# Tuning a minibinder against a Xanthomonas lysine-acyltransferase

The starting design was an 81-residue minibinder that laid two helices against a toxin-activating lysine-acyltransferase from Xanthomonas (the target sequence may cover just one domain). All structures and outcomes here came from computation, not from experiment.

Target: MILQASPDYASFSEKLGAIFDVCSRVKAYRGISLLNLRVWLVPAIELNQVVIFYDVTGAATAYFAWAYLNEQESLRFVQDSGAPLSHHQRLEGEQFWITDLVATTGAFPLVKQYIRNVLMREVETVRYKKRRAHRFVCLKAEIEG

Starting binder: MSNEEVEKLIEFVEKLERSVIEVYQKVLQKFREAMEALAENGGNKEEKEEVRKEFRKGRKPIRKVLKALYEILRALEALLQ

Structure prediction before any mutation:
Amino acid sequence: MILQASPDYASFSEKLGAIFDVCSRVKAYRGISLLNLRVWLVPAIELNQVVIFYDVTGAATAYFAWAYLNEQESLRFVQDSGAPLSHHQRLEGEQFWITDLVATTGAFPLVKQYIRNVLMREVETVRYKKRRAHRFVCLKAEIEG
Amino acid sequence: MSNEEVEKLIEFVEKLERSVIEVYQKVLQKFREAMEALAENGGNKEEKEEVRKEFRKGRKPIRKVLKALYEILRALEALLQ
Repeated sequence: MILQASPDYASFSEKLGAIFDVCSRVKAYRGISLLNLRVWLVPAIELNQVVIFYDVTGAATAYFAWAYLNEQESLRFVQDSGAPLSHHQRLEGEQFWITDLVATTGAFPLVKQYIRNVLMREVETVRYKKRRAHRFVCLKAEIEG
Repeated sequence: MSNEEVEKLIEFVEKLERSVIEVYQKVLQKFREAMEALAENGGNKEEKEEVRKEFRKGRKPIRKVLKALYEILRALEALLQ
């Protein structure tokens, strides 16, 4: 299986639809509310801060969202990753964070490969939260590189 | 000022917000192109850091405008009944 990252010029509706499709296939995310989708994902989509992965059939199989957080927002995010980030907060600082990562079965190792081989050409350090979520299961771990 | 007038101002500010977001998308694209060029041409650590610095400089005024528009939207929304 070959993961293909979405082009930057995909429409808002195309990106939202793909993310919805991924979330609907992942057990931990099937119950995501429209409010959660709006407050957590829409700013990231609008800022072009999402990467969506497709298999060879064209089906969306994974995505991650990212943001540049300052130290204060980073501390808040570690303490409460459920708190939404507005447009300006996602541009605030110098720390690159993966704020959300959702993958269908088999896609996660390929997303990790993309992060190490493609993303980290432009980003020196990638941070993400490593925890077990109660309401939304997010796969998160700290990466320094 | 009527709710209809307030709602029209909200729509106008939201249109400005989308336009500012489009400017950010161009800044991000320029950053990605510069980093790709350095990767293709064997750019060193100092060259990559200079590109990252330019990206941070380009983001800063955009963040300030988005914050101002956010505060204006909250103020307008508070005028609705």

Binder helix 1 ran along the target's E46, L47 and N48, with I21, Y24 and L28 providing packing and R32 pairing with the target's D8 and E122. Helix 2 stretched from the target's E124, past Y68 and the E92–E94 loop, to S86 and H88.

## Design 1: M35K

Consider M35K. Relative to the parent sequence, here the starting design, predicted affinity was neither raised nor lowered. The methionine in helix 1 had packed against the target's E122, and lysine formed a salt bridge with it instead. Meanwhile, binder R32 lost its own bridge to that glutamate, so one ion pair may simply have displaced another. M35 stayed.

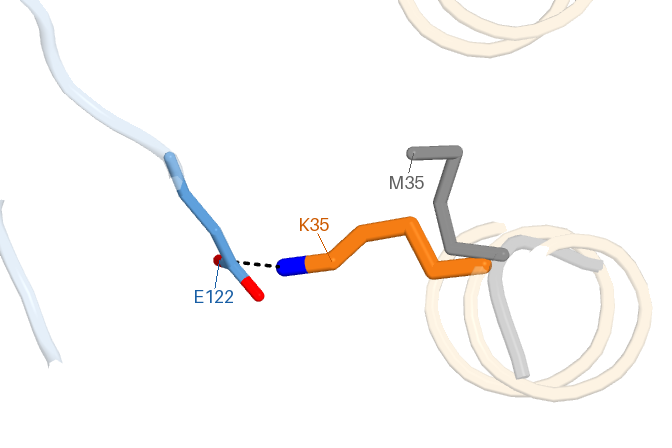
M35K beside the target's E122, with the old binder laid onto the new pose; in the close-ups, old side chains are gray, new ones orange and target residues blue. Dashes in these pictures mark polar contacts in a single prediction; some don't hold up in repeat predictions, and the text doesn't count them.

## Design 2: L28Q

What L28Q did to modelled binding, relative to the parent sequence, was improve it. Leucine in helix 1 had rested against the target's N48 and W66, whereas glutamine hydrogen-bonded to the backbone of the target's L47 and N48. An amide can satisfy backbone polar groups that a hydrocarbon only covers, which probably outweighed binder F31 and R32 losing their packing and salt bridge to the target's E122. Q28 was carried forward.

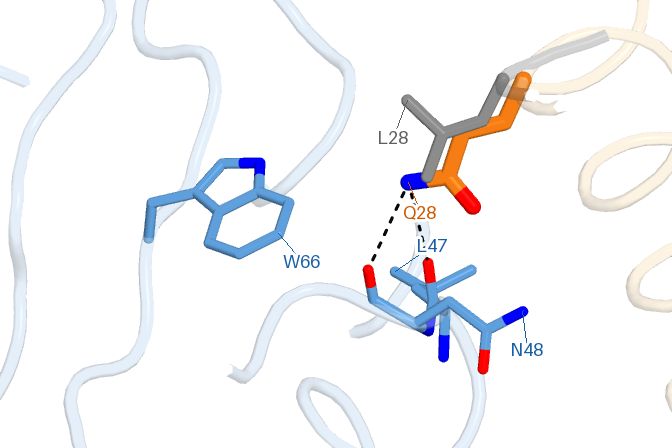
L28Q with the target's L47, N48 and W66.

## Design 3: E17D + R59L + R63Q + K67P

Predicted binding by E17D + R59L + R63Q + K67P trailed far behind that of the parent sequence. The variant could not be placed reliably on the target. Binder R59 had hydrogen-bonded to the target's G93 backbone, R63 had paired with the target's E92, and K67 had leaned on the target's H88. Losing those contacts could have mattered, as could a helix-breaking proline in helix 2, but the causes could not be separated. The set was dropped.

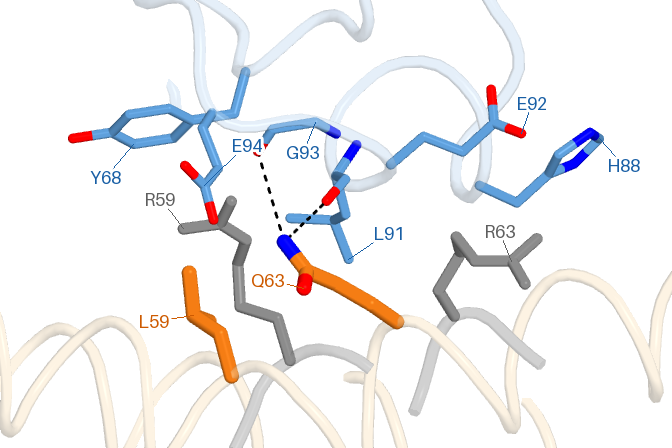
R63Q and R59L near the target's Y68, H88, L91, E92, G93 and E94.

## Design 4: R56Y

With R56Y, expected affinity rose above that of the parent sequence. Arginine in helix 2 had packed and formed a salt bridge with the target's E94. Tyrosine gave up the bridge but packed against both E94 and Y68 of the target, and binder R32 regained its bridge to the target's E122. A broad ring was apparently worth more here than an ion pair, which must compete with water. Y56 joined the parent sequence.

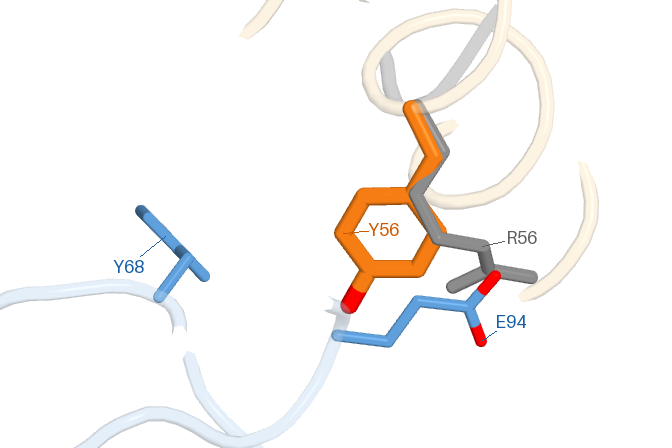
R56Y with the target's Y68 and E94.

## Design 5: E17K + F55W

The effect of E17K + F55W on computed binding was to reduce it relative to the parent sequence. Binder position 17 only grazed the target's H87 with either charge. In helix 2, tryptophan kept the phenylalanine's packing on the target's Y68 and added a hydrogen bond, while binder R32 lost its bridge to the target's E122. The bulkier ring may have shifted the fit, though the lysine could not be excluded. Neither was kept.

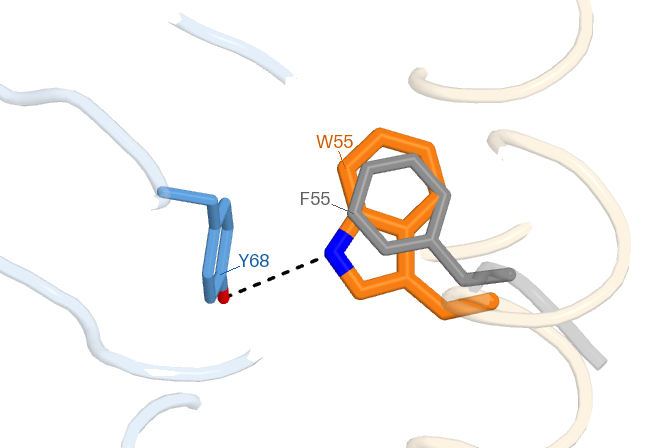
F55W against the target's Y68.

## Design 6: F55M + L66G + K67E + Y70N

Modelled binding by F55M + L66G + K67E + Y70N fell far short of the parent sequence's. No trustworthy docking arrangement emerged. Binder F55 had contacted the target's Y68, while L66, K67 and Y70 had surrounded the target's H88. Changing them together probably stripped away too much packing surface, and glycine may also have loosened helix 2. All were discarded.

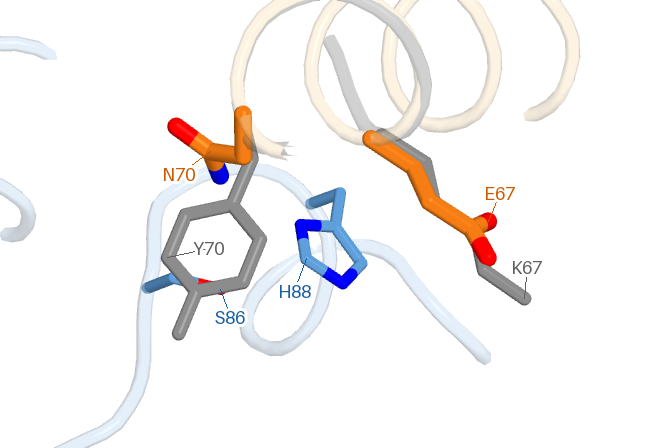
Y70N and K67E near the target's S86 and H88, with the variant laid onto the earlier design's pose.

## Design 7: E17T + Q28K + Y56G + L66F

Consider E17T + Q28K + Y56G + L66F. Predicted affinity was lowered sharply relative to the parent sequence. The binding mode became uncertain, leaving only the old contacts to reason from. The set removed the binder's Q28 amide and Y56 ring, both earlier gains, and put a larger residue against the target's H87 and H88. No single replacement could be blamed, and none was retained.

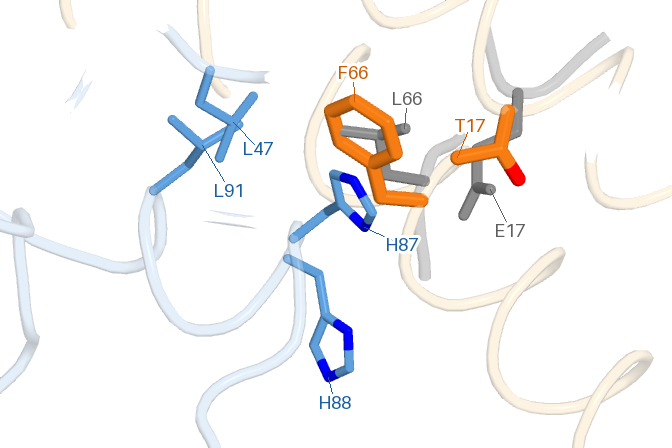
L66F and E17T with the target's L47, H87, H88 and L91.

## Design 8: Y24I + K67Y

What Y24I + K67Y did to expected binding was weaken it greatly compared with the parent sequence. Tyrosine in helix 1 had spanned the target's L47 and L91, but isoleucine reached only L91, and binder Q28 lost its bond to the target's N48 backbone. The new tyrosine at binder position 67 packed on the target's H88, as lysine had. Shorter reach at position 24 was a plausible cause, though not an isolated one. The pair was set aside.

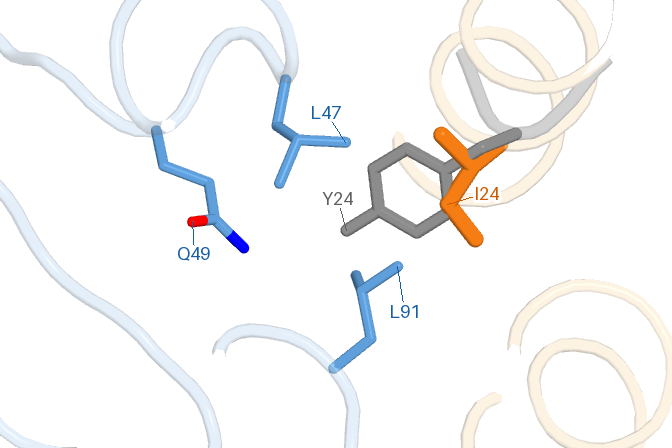
Y24I with the target's L47, Q49 and L91.

## Design 9: R59Q

Computed binding by R59Q lagged far behind that of the parent sequence. Arginine in helix 2 had lain against the target's Y68 and hydrogen-bonded to its G93 backbone, whereas glutamine merely brushed the target's L91. Binder I21, R32 and M35 lost contacts too. The site seemed to need arginine's long reach and its hydrogen-bonding tip, so R59 stayed.

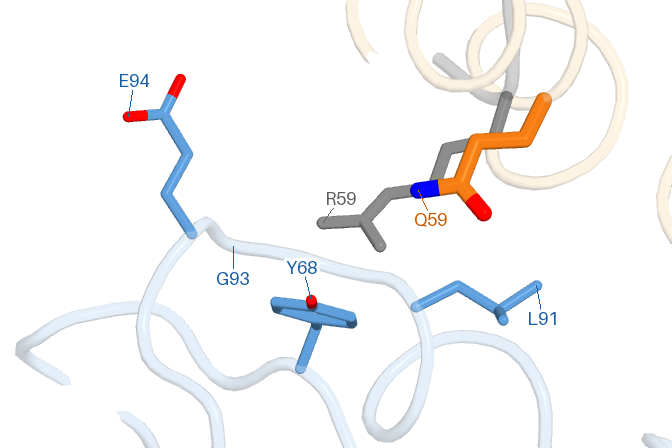
R59Q with the target's Y68, L91, G93 and E94.

## Design 10: I21Q + R32K + E49T + R59H

With I21Q + R32K + E49T + R59H, predicted affinity dropped far below that of the parent sequence. The model found no dependable placement. Binder I21 had packed on the target's E46, L47 and H87, and R32 had bridged to the target's D8 and E122. Losing R59 might have been enough, given design 9, and any benefit of moving the binder's E49 charge away from the target's E124 was hidden. Nothing was carried forward.

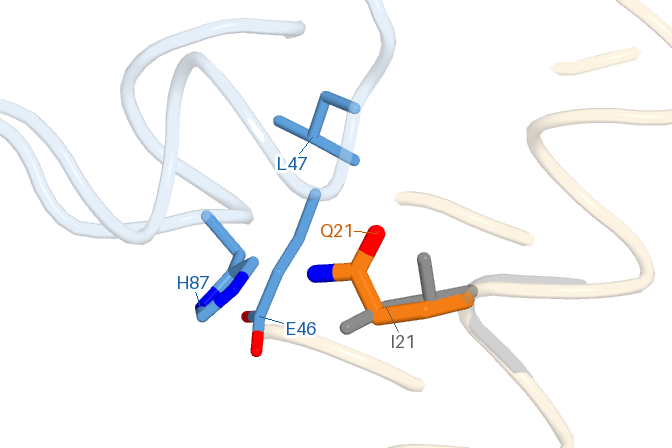
I21Q near the target's E46, L47 and H87, with the variant laid onto the earlier design's pose.

## Design 11: E17Q + Q25R

The effect of E17Q + Q25R on modelled binding was to strengthen it over the parent sequence. In helix 1, arginine preserved the glutamine's hydrogen bond to the target's E46 backbone and added packing on the target's N48. Binder position 17 still hardly met the target's H87. Both replacements made the binder more positive, which may have suited this acidic site, but their shares were unknown. Both were adopted.

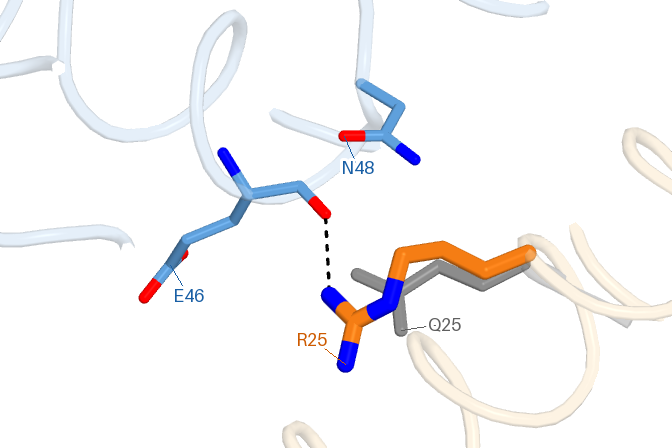
Q25R with the target's E46 and N48.

## Design 12: I10M + Y24F + R63A + E71D

Predicted binding by I10M + Y24F + R63A + E71D surpassed that of the parent sequence. Binder positions 10 and 71 made no lasting target contact, and F24 still spanned the target's L47 and L91. Alanine in helix 2 gave up the arginine's bridge to the target's E92 and its packing on H88, but still touched L91 and E92.

Binder Q28 gained a hydrogen bond to the target's N48, and R59 gained one to the target's L91 backbone. Binder Y56 shifted from the target's Y68 to G93, and R25 and F31 lost some packing. Trimming bulk may have let the helices settle differently, though no replacement could be credited alone. All four were kept.

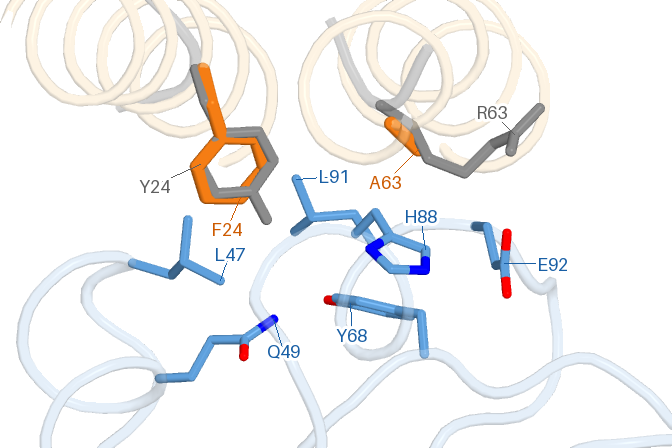
R63A and Y24F with the target's L47, Q49, Y68, H88, L91 and E92.

## Design 13: I62V

Consider I62V. Expected affinity was about level with that of the parent sequence. Both side chains in helix 2 only skimmed the target's L91, so removing a carbon presumably cost little. I62 remained.

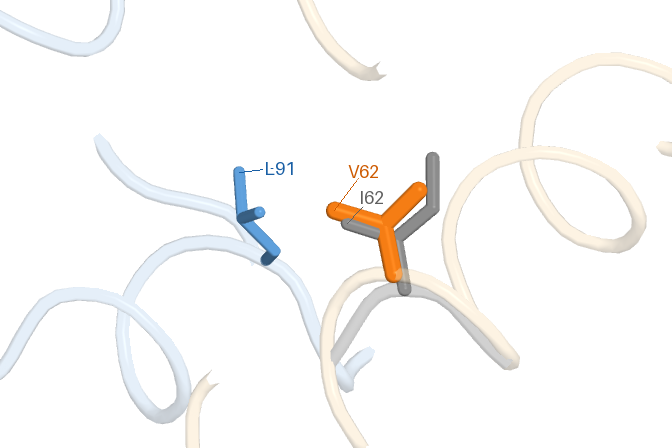
I62V beside the target's L91.

## Design 14: I62F + L66E

What I62F + L66E did to computed binding was reduce it relative to the parent sequence. Phenylalanine stayed at the fringe of the target's L91, and glutamate packed on the target's H87 and H88 as leucine had. The contacts did not explain the loss, although partly burying a carboxylate could have been costly. Neither replacement was kept.

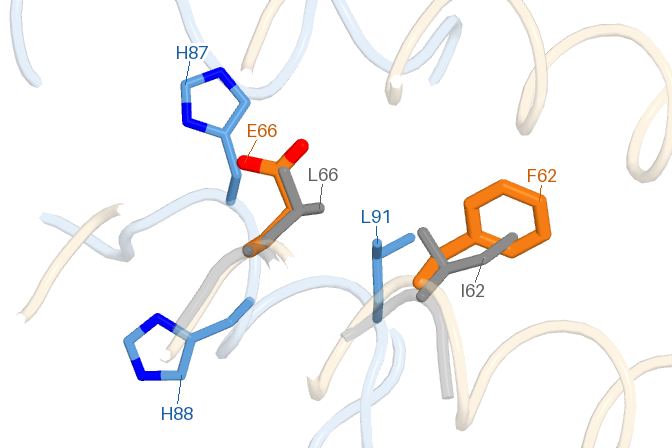
L66E and I62F with the target's H87, H88 and L91.

## Design 15: F55I

Modelled binding by F55I trailed that of the parent sequence. Isoleucine lost the steady contact that phenylalanine had made with the target's Y68. Binder Q28 also lost its hydrogen bonds to the target's N48, and L66 slipped off the target's H87. The ring probably helped seat the whole interface in a way that a shorter, branched side chain could not. F55 stayed.

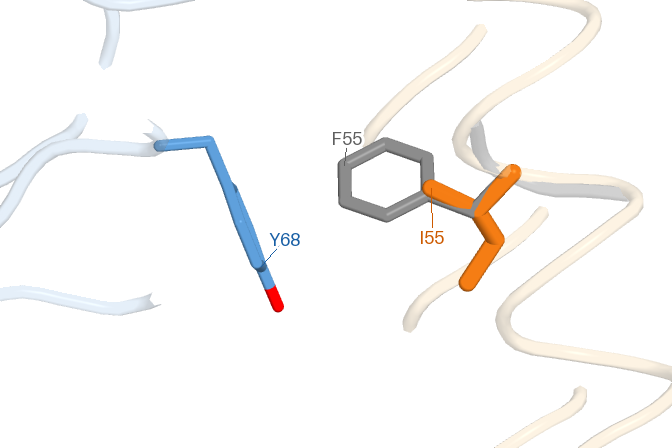
F55I near the target's Y68.

## Design 16: K45S

With K45S, predicted affinity was much the same as for the parent sequence. Lysine in helix 2 had formed a salt bridge with the target's E124, and serine made no regular contact. That ion pair, at one end of the interface, apparently contributed little. K45 was retained.

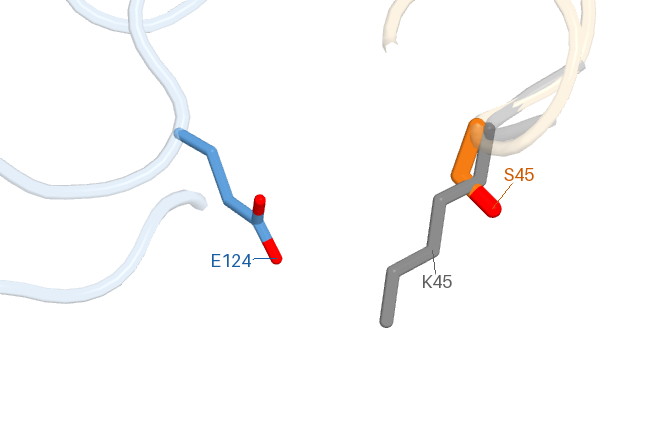
K45S near the target's E124.

## Design 17: F31N

What F31N did to expected binding, relative to the parent sequence, was essentially nothing. By this stage the phenylalanine in helix 1 only brushed the target's E122, so asparagine, which made no consistent contact, had little to lose. F31 was left in place.

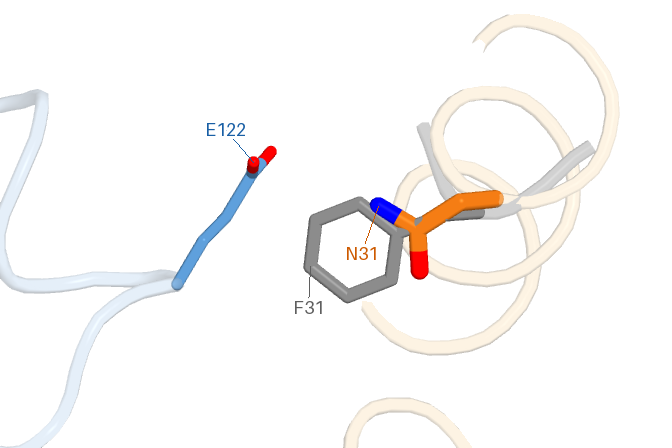
F31N near the target's E122.

## The final binder and what the target wants

Design 12 was the best overall, with a confidently modelled interface and predicted binding far better than the start's. It carried I10M + E17Q + Y24F + Q25R + L28Q + R56Y + R63A + E71D.

Final binder: MSNEEVEKLMEFVEKLQRSVIEVFRKVQQKFREAMEALAENGGNKEEKEEVRKEFYKGRKPIAKVLKALYDILRALEALLQ

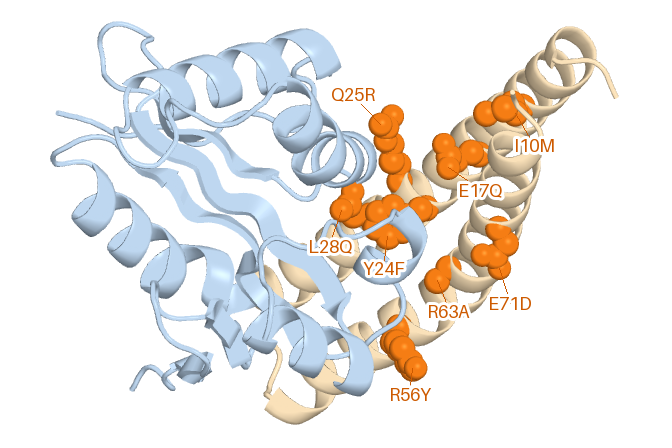
The final complex, with the target pale blue, the binder pale orange and side chains that differ from the start as orange spheres.

The predictions most clearly favored four binder residues, each tested by a single replacement. They were glutamine at 28 for the target's L47–N48 backbone, phenylalanine at 55 against the target's Y68, tyrosine at 56 beside the target's E94, and arginine at 59 reaching the backbone around the target's G93.

With less certainty, since these changed only in groups, they favored an aromatic ring at binder position 24 across the target's L47 and L91, arginine at 25, and a small residue at 63. The same caution applied to keeping the binder's I21 and R32, and its L66, K67 and Y70 around the target's H88. Binder positions 31, 35, 45 and 62 each tolerated a single replacement.

The predictions argued against shortening binder R59 or removing the ring at 55, and sets that put glycine or proline into helix 2 fared poorly. Salt bridges alone were a weak guide: despite the target's many glutamates, the models favored close packing and hydrogen bonds to its backbone.